# Notebook: Binder Replacements Against a GspG C-terminal Domain

Target sequence: MLLLLAVSPGCNKYDYVLAQTNNLRAISLACQLYHSSYGTYPEELIEPELAPFLGGDFTLLVDEWGNSVNYQVTEKGFVLSSPGPDGESGTDDDIHMTHPEPDQ

Starting binder sequence: NRLAKLSEKELEKKRKTFEEGFKEEGFPEDYRDLALDNLELAEKLIKDLKKLDDDGASEDVLKEIFKRIQRIFTVLATIYVSGVIAARMARSQ

A model of the two together, with the target as the first chain:
């Protein structure tokens, strides 16, 4: 099990986090388009019907550190997350994106 | 060096593609903003690739940065396709 603690030379940790946040946003938009087309959110990200909204393949479903992007359907939408550099869900370096954004 | 030149050529191609896509009626603002963020990130990484190559960094380091740049281009392709689909759906309603 390789633990990725550092960024690549010539990049800092924030560039990878920004990149992965952008990746999750692209997936979120694809899921919202899927919902517009089918009336529901996808049950899982690997559905063939989602691929057209992801540009024709599932490349984005692997995060910047080589881990699978996590996806959970909720009553109102979904939650996306990336385990981050340590590859473990539920740690401080997780990146999360909830749609719709939680109401206050 | 070849990796940096390939990346610069692809970045210019992506910029031109999105310049035309942004003009399309109904192209969503959030897709445009996401595309611009990724174009900027790719530009930064290409500058890093050039600097590291000029400084004599190992081939493994150069290939790793190049791999990251290629992922950004994949994200940009996704944004473009999805943005066009979203624009067309908006116009069809």
């Amino acid at each position: 099990m390789l633990l990725l603690l550092a960024v690549s030379p010539g990049c800092n940790k924030y560039d990878y986090v920004l990149a992965q946040t952008n990746n999750l946003r692209a997936i979120s938009l694809a899921c919202q388009l899927y919902h517009s087309s089918y009336g529901t959110y996808p049950e899982e990200l690997i559905e063939p019907e989602l691929a057209p909204f992801l540009g024709g393949d599932f490349t984005l479903l692997v995060d910047e550190w080589g881990n699978s992007v996590n996806y959970q359907v909720t009553e109102k939408g979904f939650v996306l997350s990336s385990p981050g550099p340590d590859g473990e869900s539920g740690t401080d370096d997780d990146i999360h994106m909830t749609h719709p954004e939680p109401d206050q | 060096n070849r990796l940096a030149k390939l990346s610069e050529k692809e970045l210019e191609k992506k910029r031109k593609t999105f310049e035309e896509g942004f003009k399309e009626e109904g192209f969503p603002e959030d897709y445009r903003d996401l595309a611009l963020d990724n174009l900027e990130l790719a530009e930064k990484l290409i500058k890093d690739l050039k600097k590291l190559d000029d400084d004599g960094a190992s081939e493994d380091v150069l290939k790793e940065i190049f791999k990251r740049i290629q992922r950004i281009f994949t994200v940009l392709a996704t944004i473009y396709v999805s943005g066009v689909i979203a624009a067309r759906m908006a116009r069809s309603q």

The target is the type II secretion system protein GspG C-terminal domain-containing protein, from Planctomycetia; the sequence may be one domain of it. The binder is a minibinder of 93 residues. Structures and outcomes here are both computed by a structure prediction model; no assay has measured any of them.

In the starting model, helices 2 and 3 of the binder face the target. Helix 2 places Leu34 on target residues Asn22, Arg25 and Ala26, with Tyr31 on target Leu29. Helix 3 runs past target Leu60, Leu54, Gly55 and Phe53, and ends with Met89 on target Leu33 and Ser36. Near the other end of that helix, binder Arg68 and Arg71 both form salt bridges with target Glu64.

Each candidate is built from the best design so far and compared with it.

## V75Y

This candidate carries the replacement V75Y, on binder helix 3. It is far less likely to bind, by the model, so the starting design stays in place. Val75 packs against target Leu60. With Tyr75 the model no longer settles on a dependable placement, so there are no new contacts to read. A likely reason is size: tyrosine is much bulkier than valine, and this close-packed spot may have no room for it.

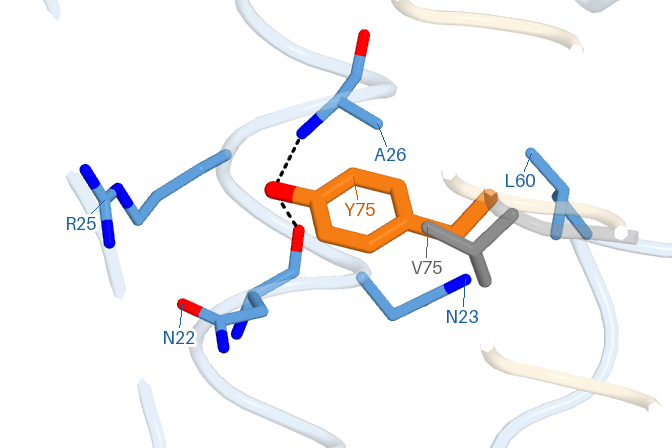
Close-up of V75Y, with the old side chain in gray, the new one in orange and target residues Asn22, Asn23, Arg25, Ala26 and Leu60 in blue. Only one of the repeated predictions is pictured each time, with dashes for its possible hydrogen bonds; the description keeps to bonds found in a majority of the models.

## A77K

Here the replacement is A77K, also on helix 3. The candidate is more likely to bind, by the model, and becomes the best design so far. Ala77 has no lasting contact with the target. Lys77 hydrogen-bonds to the backbone of target Gly55 and rests against that residue. The gain plausibly comes from a longer, polar side chain reaching a surface that alanine is too short to touch. Elsewhere, binder Arg68 picks up a hydrogen bond to target Tyr16.

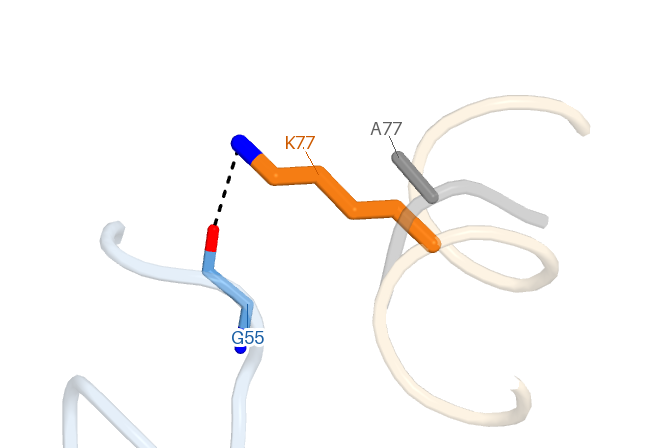
Close-up of A77K beside target residue Gly55.

## A86D

The replacement is A86D, toward the end of helix 3. In silico this candidate performs about as well as the best design so far, which is kept. Ala86 makes only slight contact with target Leu33, while Asp86 packs against it more fully. The extra contact brings no predicted benefit, perhaps because a charged side chain gains little from a greasy leucine.

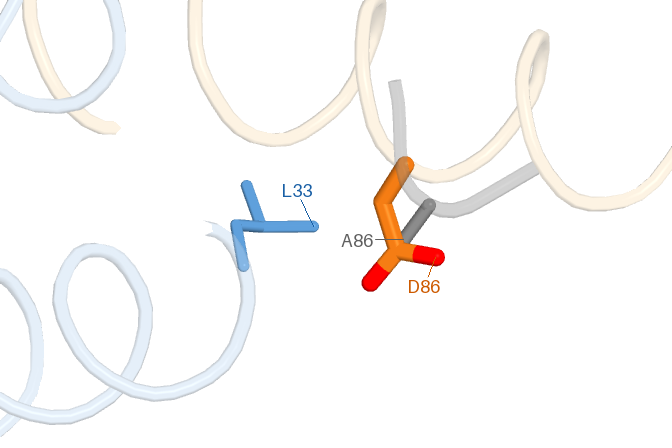
Close-up of A86D beside target residue Leu33.

## E64I

This candidate carries E64I, at the start of the helix 3 face. The model rates it level with the best design so far, and it is not carried forward. The binder's Glu64 has no steady target contact; Ile64 lightly meets target Ser8 and Tyr16. Meanwhile, binder Arg68 loses its hydrogen bonds to target Tyr16 and Glu64 and its salt bridge with target Glu64. The contacts alone do not explain why so large a loss costs so little.

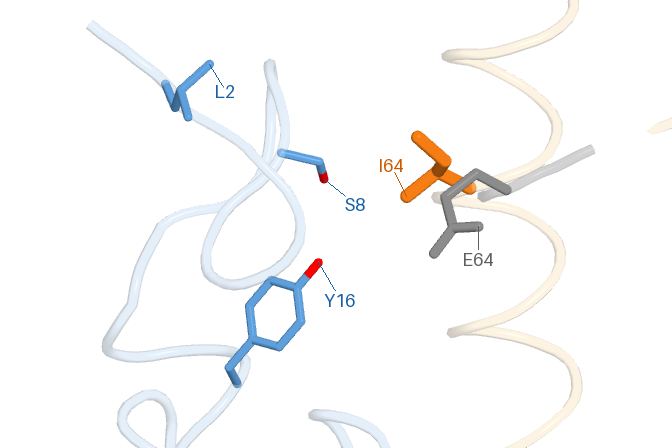
Close-up of E64I with target residues Leu2, Ser8 and Tyr16.

## R68E

The replacement is R68E, which reverses the charge at a helix 3 position. The candidate is neither clearly more nor clearly less likely to bind, by the model, so the best design so far remains. Arg68 bonds with target Tyr16 and Glu64, including a salt bridge to the latter. Glu68 instead sits near target Glu64 with the same charge, but it packs on target Leu5 and Tyr14 and hydrogen-bonds to Tyr14. These new contacts may offset the lost salt bridge.

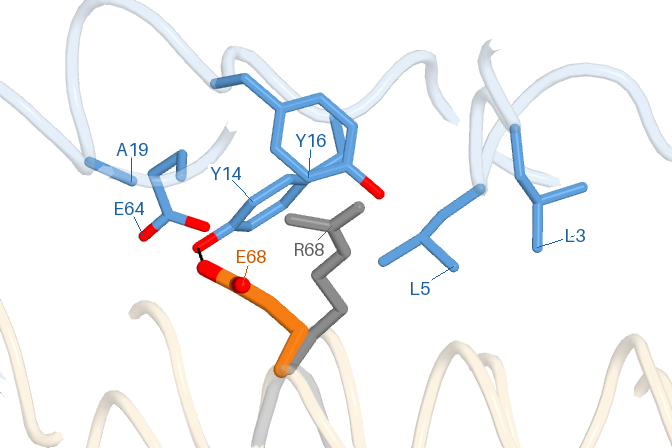
Close-up of R68E with target residues Leu3, Leu5, Tyr14, Tyr16, Ala19 and Glu64.

## L41K and V81E

Two replacements arrive together: L41K on helix 2 and V81E on helix 3. The pair badly underperforms the best design so far in silico and is dropped. Leu41 touches target Ala19 lightly, and Lys41 touches target Asn22 just as lightly. At position 81, both valine and glutamate pack on target Gly55. Binder Leu34 also loses its contact with target Asn22. Putting charge in place of two greasy side chains may be the problem, but the trial cannot say which replacement matters more.

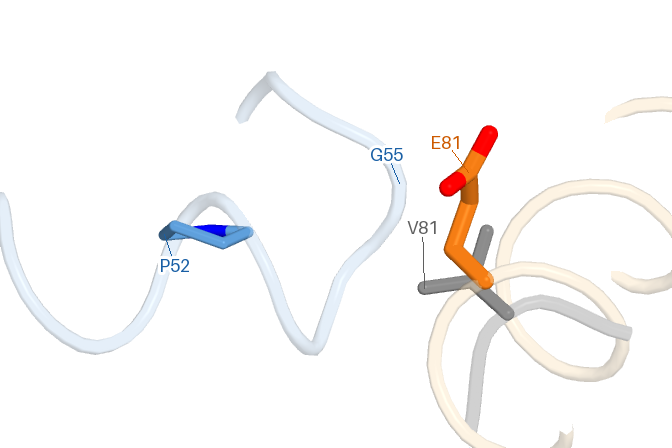
Close-up of V81E with target residues Pro52 and Gly55.

## A86P

Position 86 of helix 3 returns, this time as A86P. The candidate is far less likely to bind, by the model, and the best design so far is unchanged. The alanine's light touch on target Leu33 is little to lose. With Pro86, however, the model finds no placement it trusts. Proline fits poorly within a helix, so the likelier trouble is damage to the binder's own shape. A86D, which lacks that problem, held level.

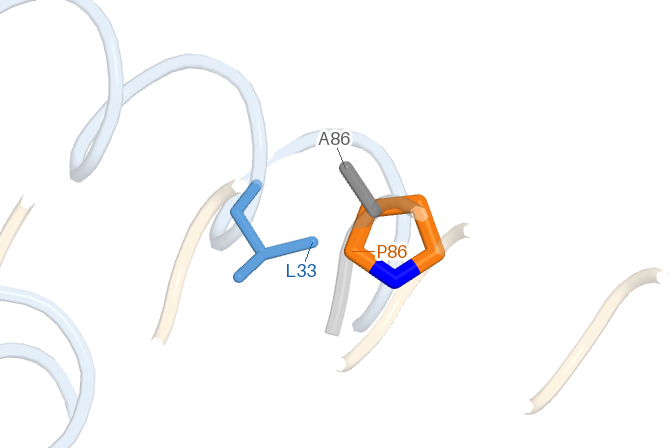
Close-up of A86P beside target residue Leu33.

## R71E and I79T

This candidate combines R71E and I79T, both on helix 3. Its predicted standing is about the same as that of the best design so far, which stays. Arg71 packs on target Glu64, forms a salt bridge with it and hydrogen-bonds to the backbone of target Val62. Glu71 leaves two like charges near each other instead. Ile79 barely reaches target Ala26, and Thr79 has no steady contact. Binder Asn38 gains a hydrogen bond to target Asn22, but the contacts do not clearly account for the even result.

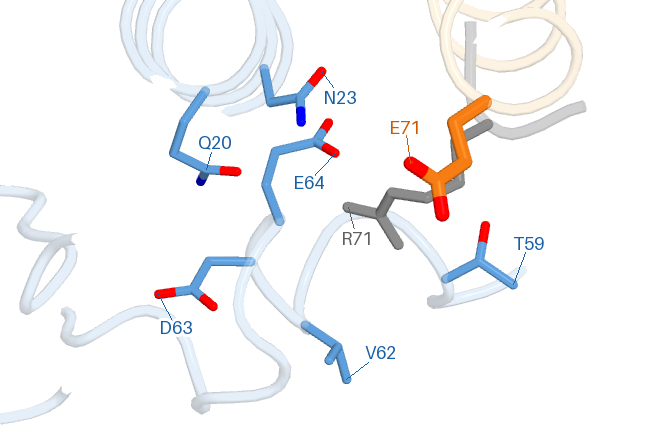
Close-up of R71E with target residues Gln20, Asn23, Thr59, Val62, Asp63 and Glu64.

## L34M

The replacement is L34M, in the middle of the helix 2 face. It leaves the candidate far less likely to bind, by the model, and it is not kept. Leu34 packs on target Asn22 and Arg25. Met34 packs on target Arg25, Ala26 and Leu29, giving up Asn22. Both side chains are greasy and similar in size, and the methionine is hardly short of contacts, so the picture does not explain so large a drop.

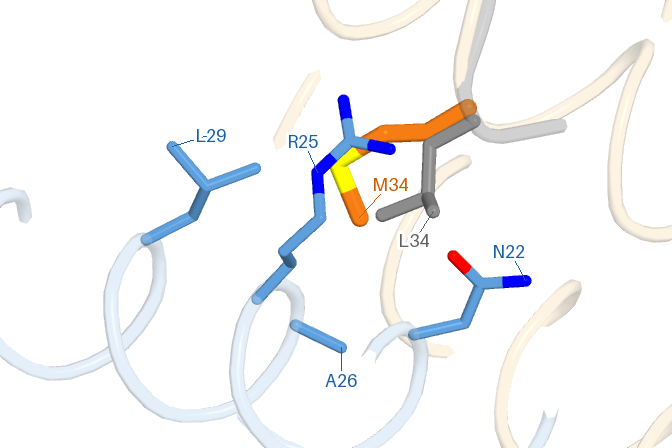
Close-up of L34M with target residues Asn22, Arg25, Ala26 and Leu29.

## R68S and A86V

Two helix 3 replacements come together here, R68S and A86V. The candidate falls far behind the best design so far in silico and is set aside. Ser68 keeps only packing on target Tyr14, losing the hydrogen bonds to target Tyr16 and Glu64 and the salt bridge. Val86 packs on target Leu33 more fully than alanine does. Serine's short, uncharged side chain may be the weak point, since Glu68 found new partners and held level, but the pairing leaves this unproven.

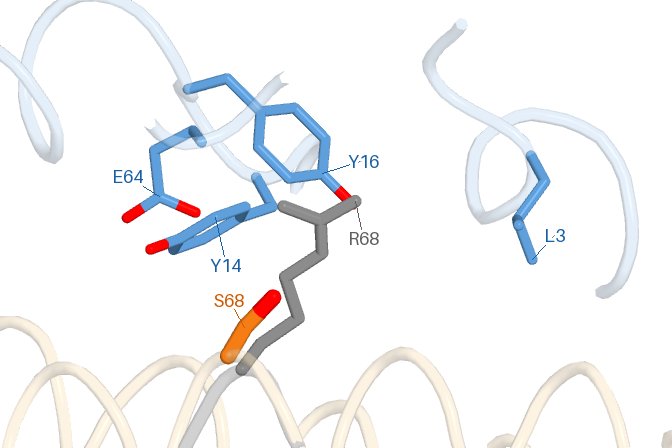
Close-up of R68S with target residues Leu3, Tyr14, Tyr16 and Glu64.

## L45Y

The replacement is L45Y, on helix 2. This candidate outperforms the best design so far in silico and takes its place. In the model being improved, Leu45 has no steady contact with the target. Tyr45 hydrogen-bonds to the backbone of target Asp15 and packs on target Tyr16. An aromatic ring with a polar hydroxyl can do both jobs, which probably suits this mixed surface. The gain comes even though binder Arg68 gives up its hydrogen bond to target Tyr16.

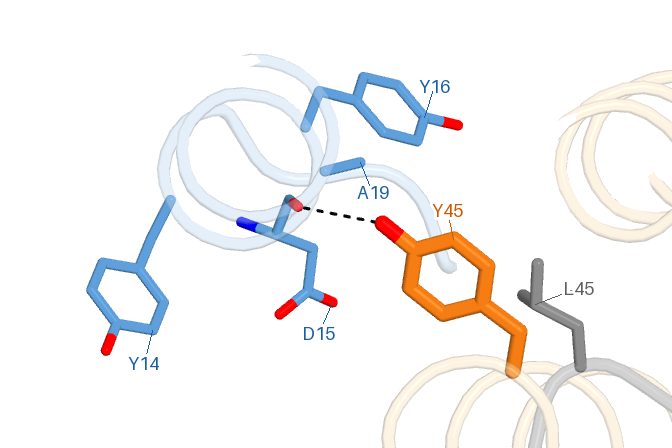
Close-up of L45Y with target residues Tyr14, Asp15, Tyr16 and Ala19.

## T78I

This candidate carries T78I, on helix 3. By the model it is about as likely to bind as the best design so far, so nothing changes. Thr78 packs on target Leu54 and Leu60 and hydrogen-bonds to the backbone of Leu54. Ile78 keeps the packing but loses the hydrogen bond. Its greasier side chain may repay that loss among the leucines. Binder Lys44 also gains a salt bridge with target Asp15.

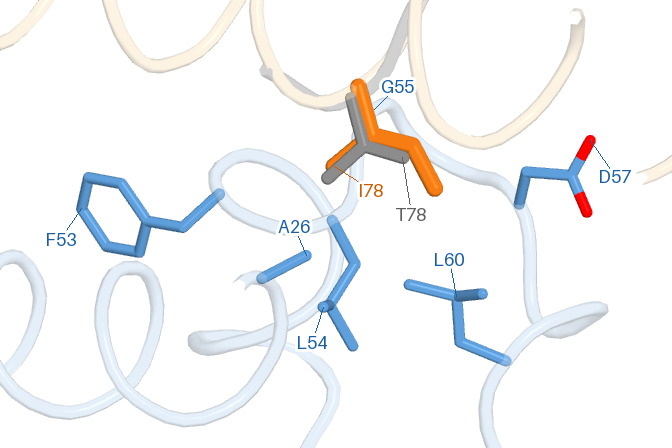
Close-up of T78I with target residues Ala26, Phe53, Leu54, Gly55, Asp57 and Leu60.

## V75G and T78I

T78I is tried again, now together with V75G one helix turn away. The pair is more likely to bind, by the model, and becomes the best design so far. Gly75 only grazes target Ala26 and Leu60, whereas Val75 packed on Leu60. Ile78 now packs on target Ala26 as well as Leu54 and Leu60, and binder Thr74 and Lys77 reach target Asp57. Removing bulk at 75 may let its neighbors sit closer. T78I alone held level, so V75G appears necessary to the gain, though it is untested by itself.

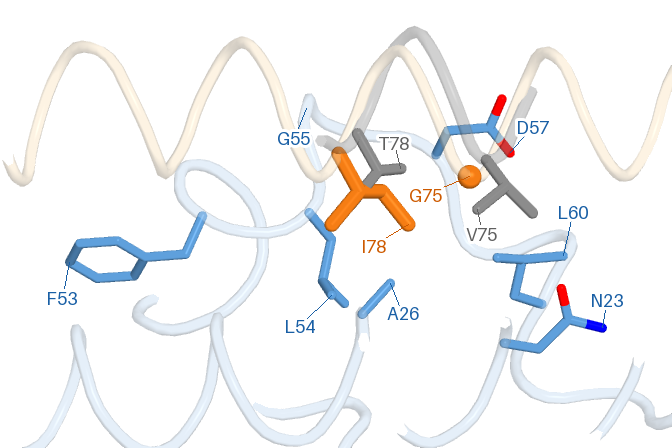
Close-up of T78I and V75G with target residues Asn23, Ala26, Phe53, Leu54, Gly55, Asp57 and Leu60.

## K77A

The replacement K77A restores the starting alanine on helix 3. The candidate is less likely to bind, by the model, and Lys77 is retained. Lys77 now packs on target Asp57 and forms a salt bridge with it; Ala77 has no steady contact. The whole binder also shifts, and binder Tyr45 loses its hydrogen bond to the backbone of target Asp15. Loss of a positive charge facing Asp57 is a reasonable explanation, and it agrees with the earlier gain from A77K.

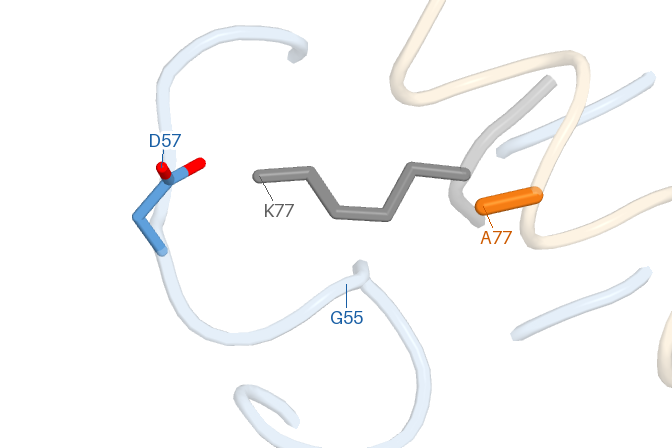
Close-up of K77A with target residues Gly55 and Asp57.

## D48S

Here D48S changes a position on helix 2. The model sees no real difference in the likelihood of binding, and the best design so far is kept. Asp48 scarcely meets target Lys13. Ser48 hydrogen-bonds to the backbone of target Gly10 and Cys11 and packs on both. Those contacts look better on paper, yet binder Ile78 loses its packing on target Ala26, which may cancel the benefit.

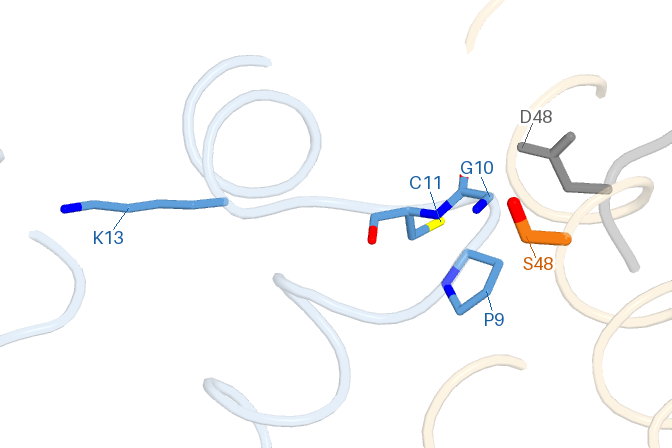
Close-up of D48S with target residues Pro9, Gly10, Cys11 and Lys13.

## D37N

The replacement is D37N, on helix 2. The candidate is on a par with the best design so far in silico and does not replace it. Asp37 forms a salt bridge with target Arg25. Asn37, similar in size but uncharged, only brushes target Asn22 and Arg25. This salt bridge seems to add little to the prediction, perhaps because the surrounding contacts hold without it.

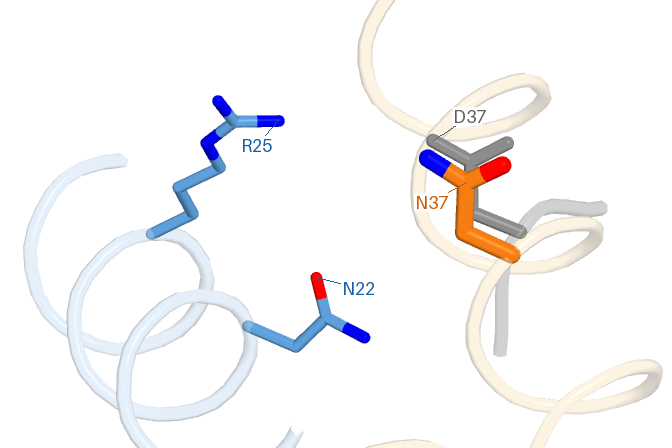
Close-up of D37N with target residues Asn22 and Arg25.

## The best design overall

The best design is the one carrying A77K, L45Y, V75G and T78I. It is far more likely to bind than the starting design, by the model, which places its interface with confidence.

Final binder sequence: NRLAKLSEKELEKKRKTFEEGFKEEGFPEDYRDLALDNLELAEKYIKDLKKLDDDGASEDVLKEIFKRIQRIFTGLKIIYVSGVIAARMARSQ

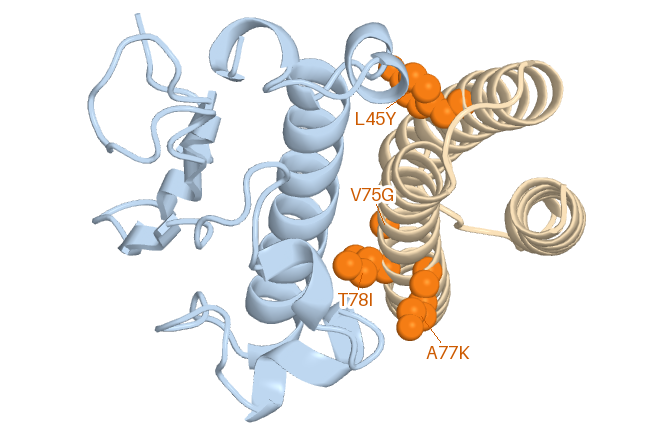
The whole final complex, with the target in pale blue, the binder in pale orange and the side chains that differ from the start as orange spheres.

## What this target wants from a binder

The predictions favor two binder helices with greasy contacts at their center and selected polar contacts around them. On helix 2, they favor leucine at 34, over target Asn22, Arg25 and Ala26; even methionine fares far worse there. Tyrosine suits 45, where it can pack and also hydrogen-bond near target Asp15.

On helix 3, lysine at 77 has the clearest support: adding it helps and removing it hurts, with target Gly55 and Asp57 as its partners. Position 75 favors a small residue. Tyrosine there is far worse, while glycine helps alongside isoleucine at 78. Position 78 accepts threonine or isoleucine against target Leu54 and Leu60.

Position 68 tolerates arginine or glutamate, each with its own contacts; serine looks risky, though it was tried only with A86V. Positions 37, 48 and 64 each tolerate the one change tried, and 71 tolerates glutamate when paired with I79T.

The predictions advise against bulk at 75, proline at 86, and charge placed at 41 and 81 together. They also caution against counting contacts: several candidates gain them without becoming more likely to bind, by the model.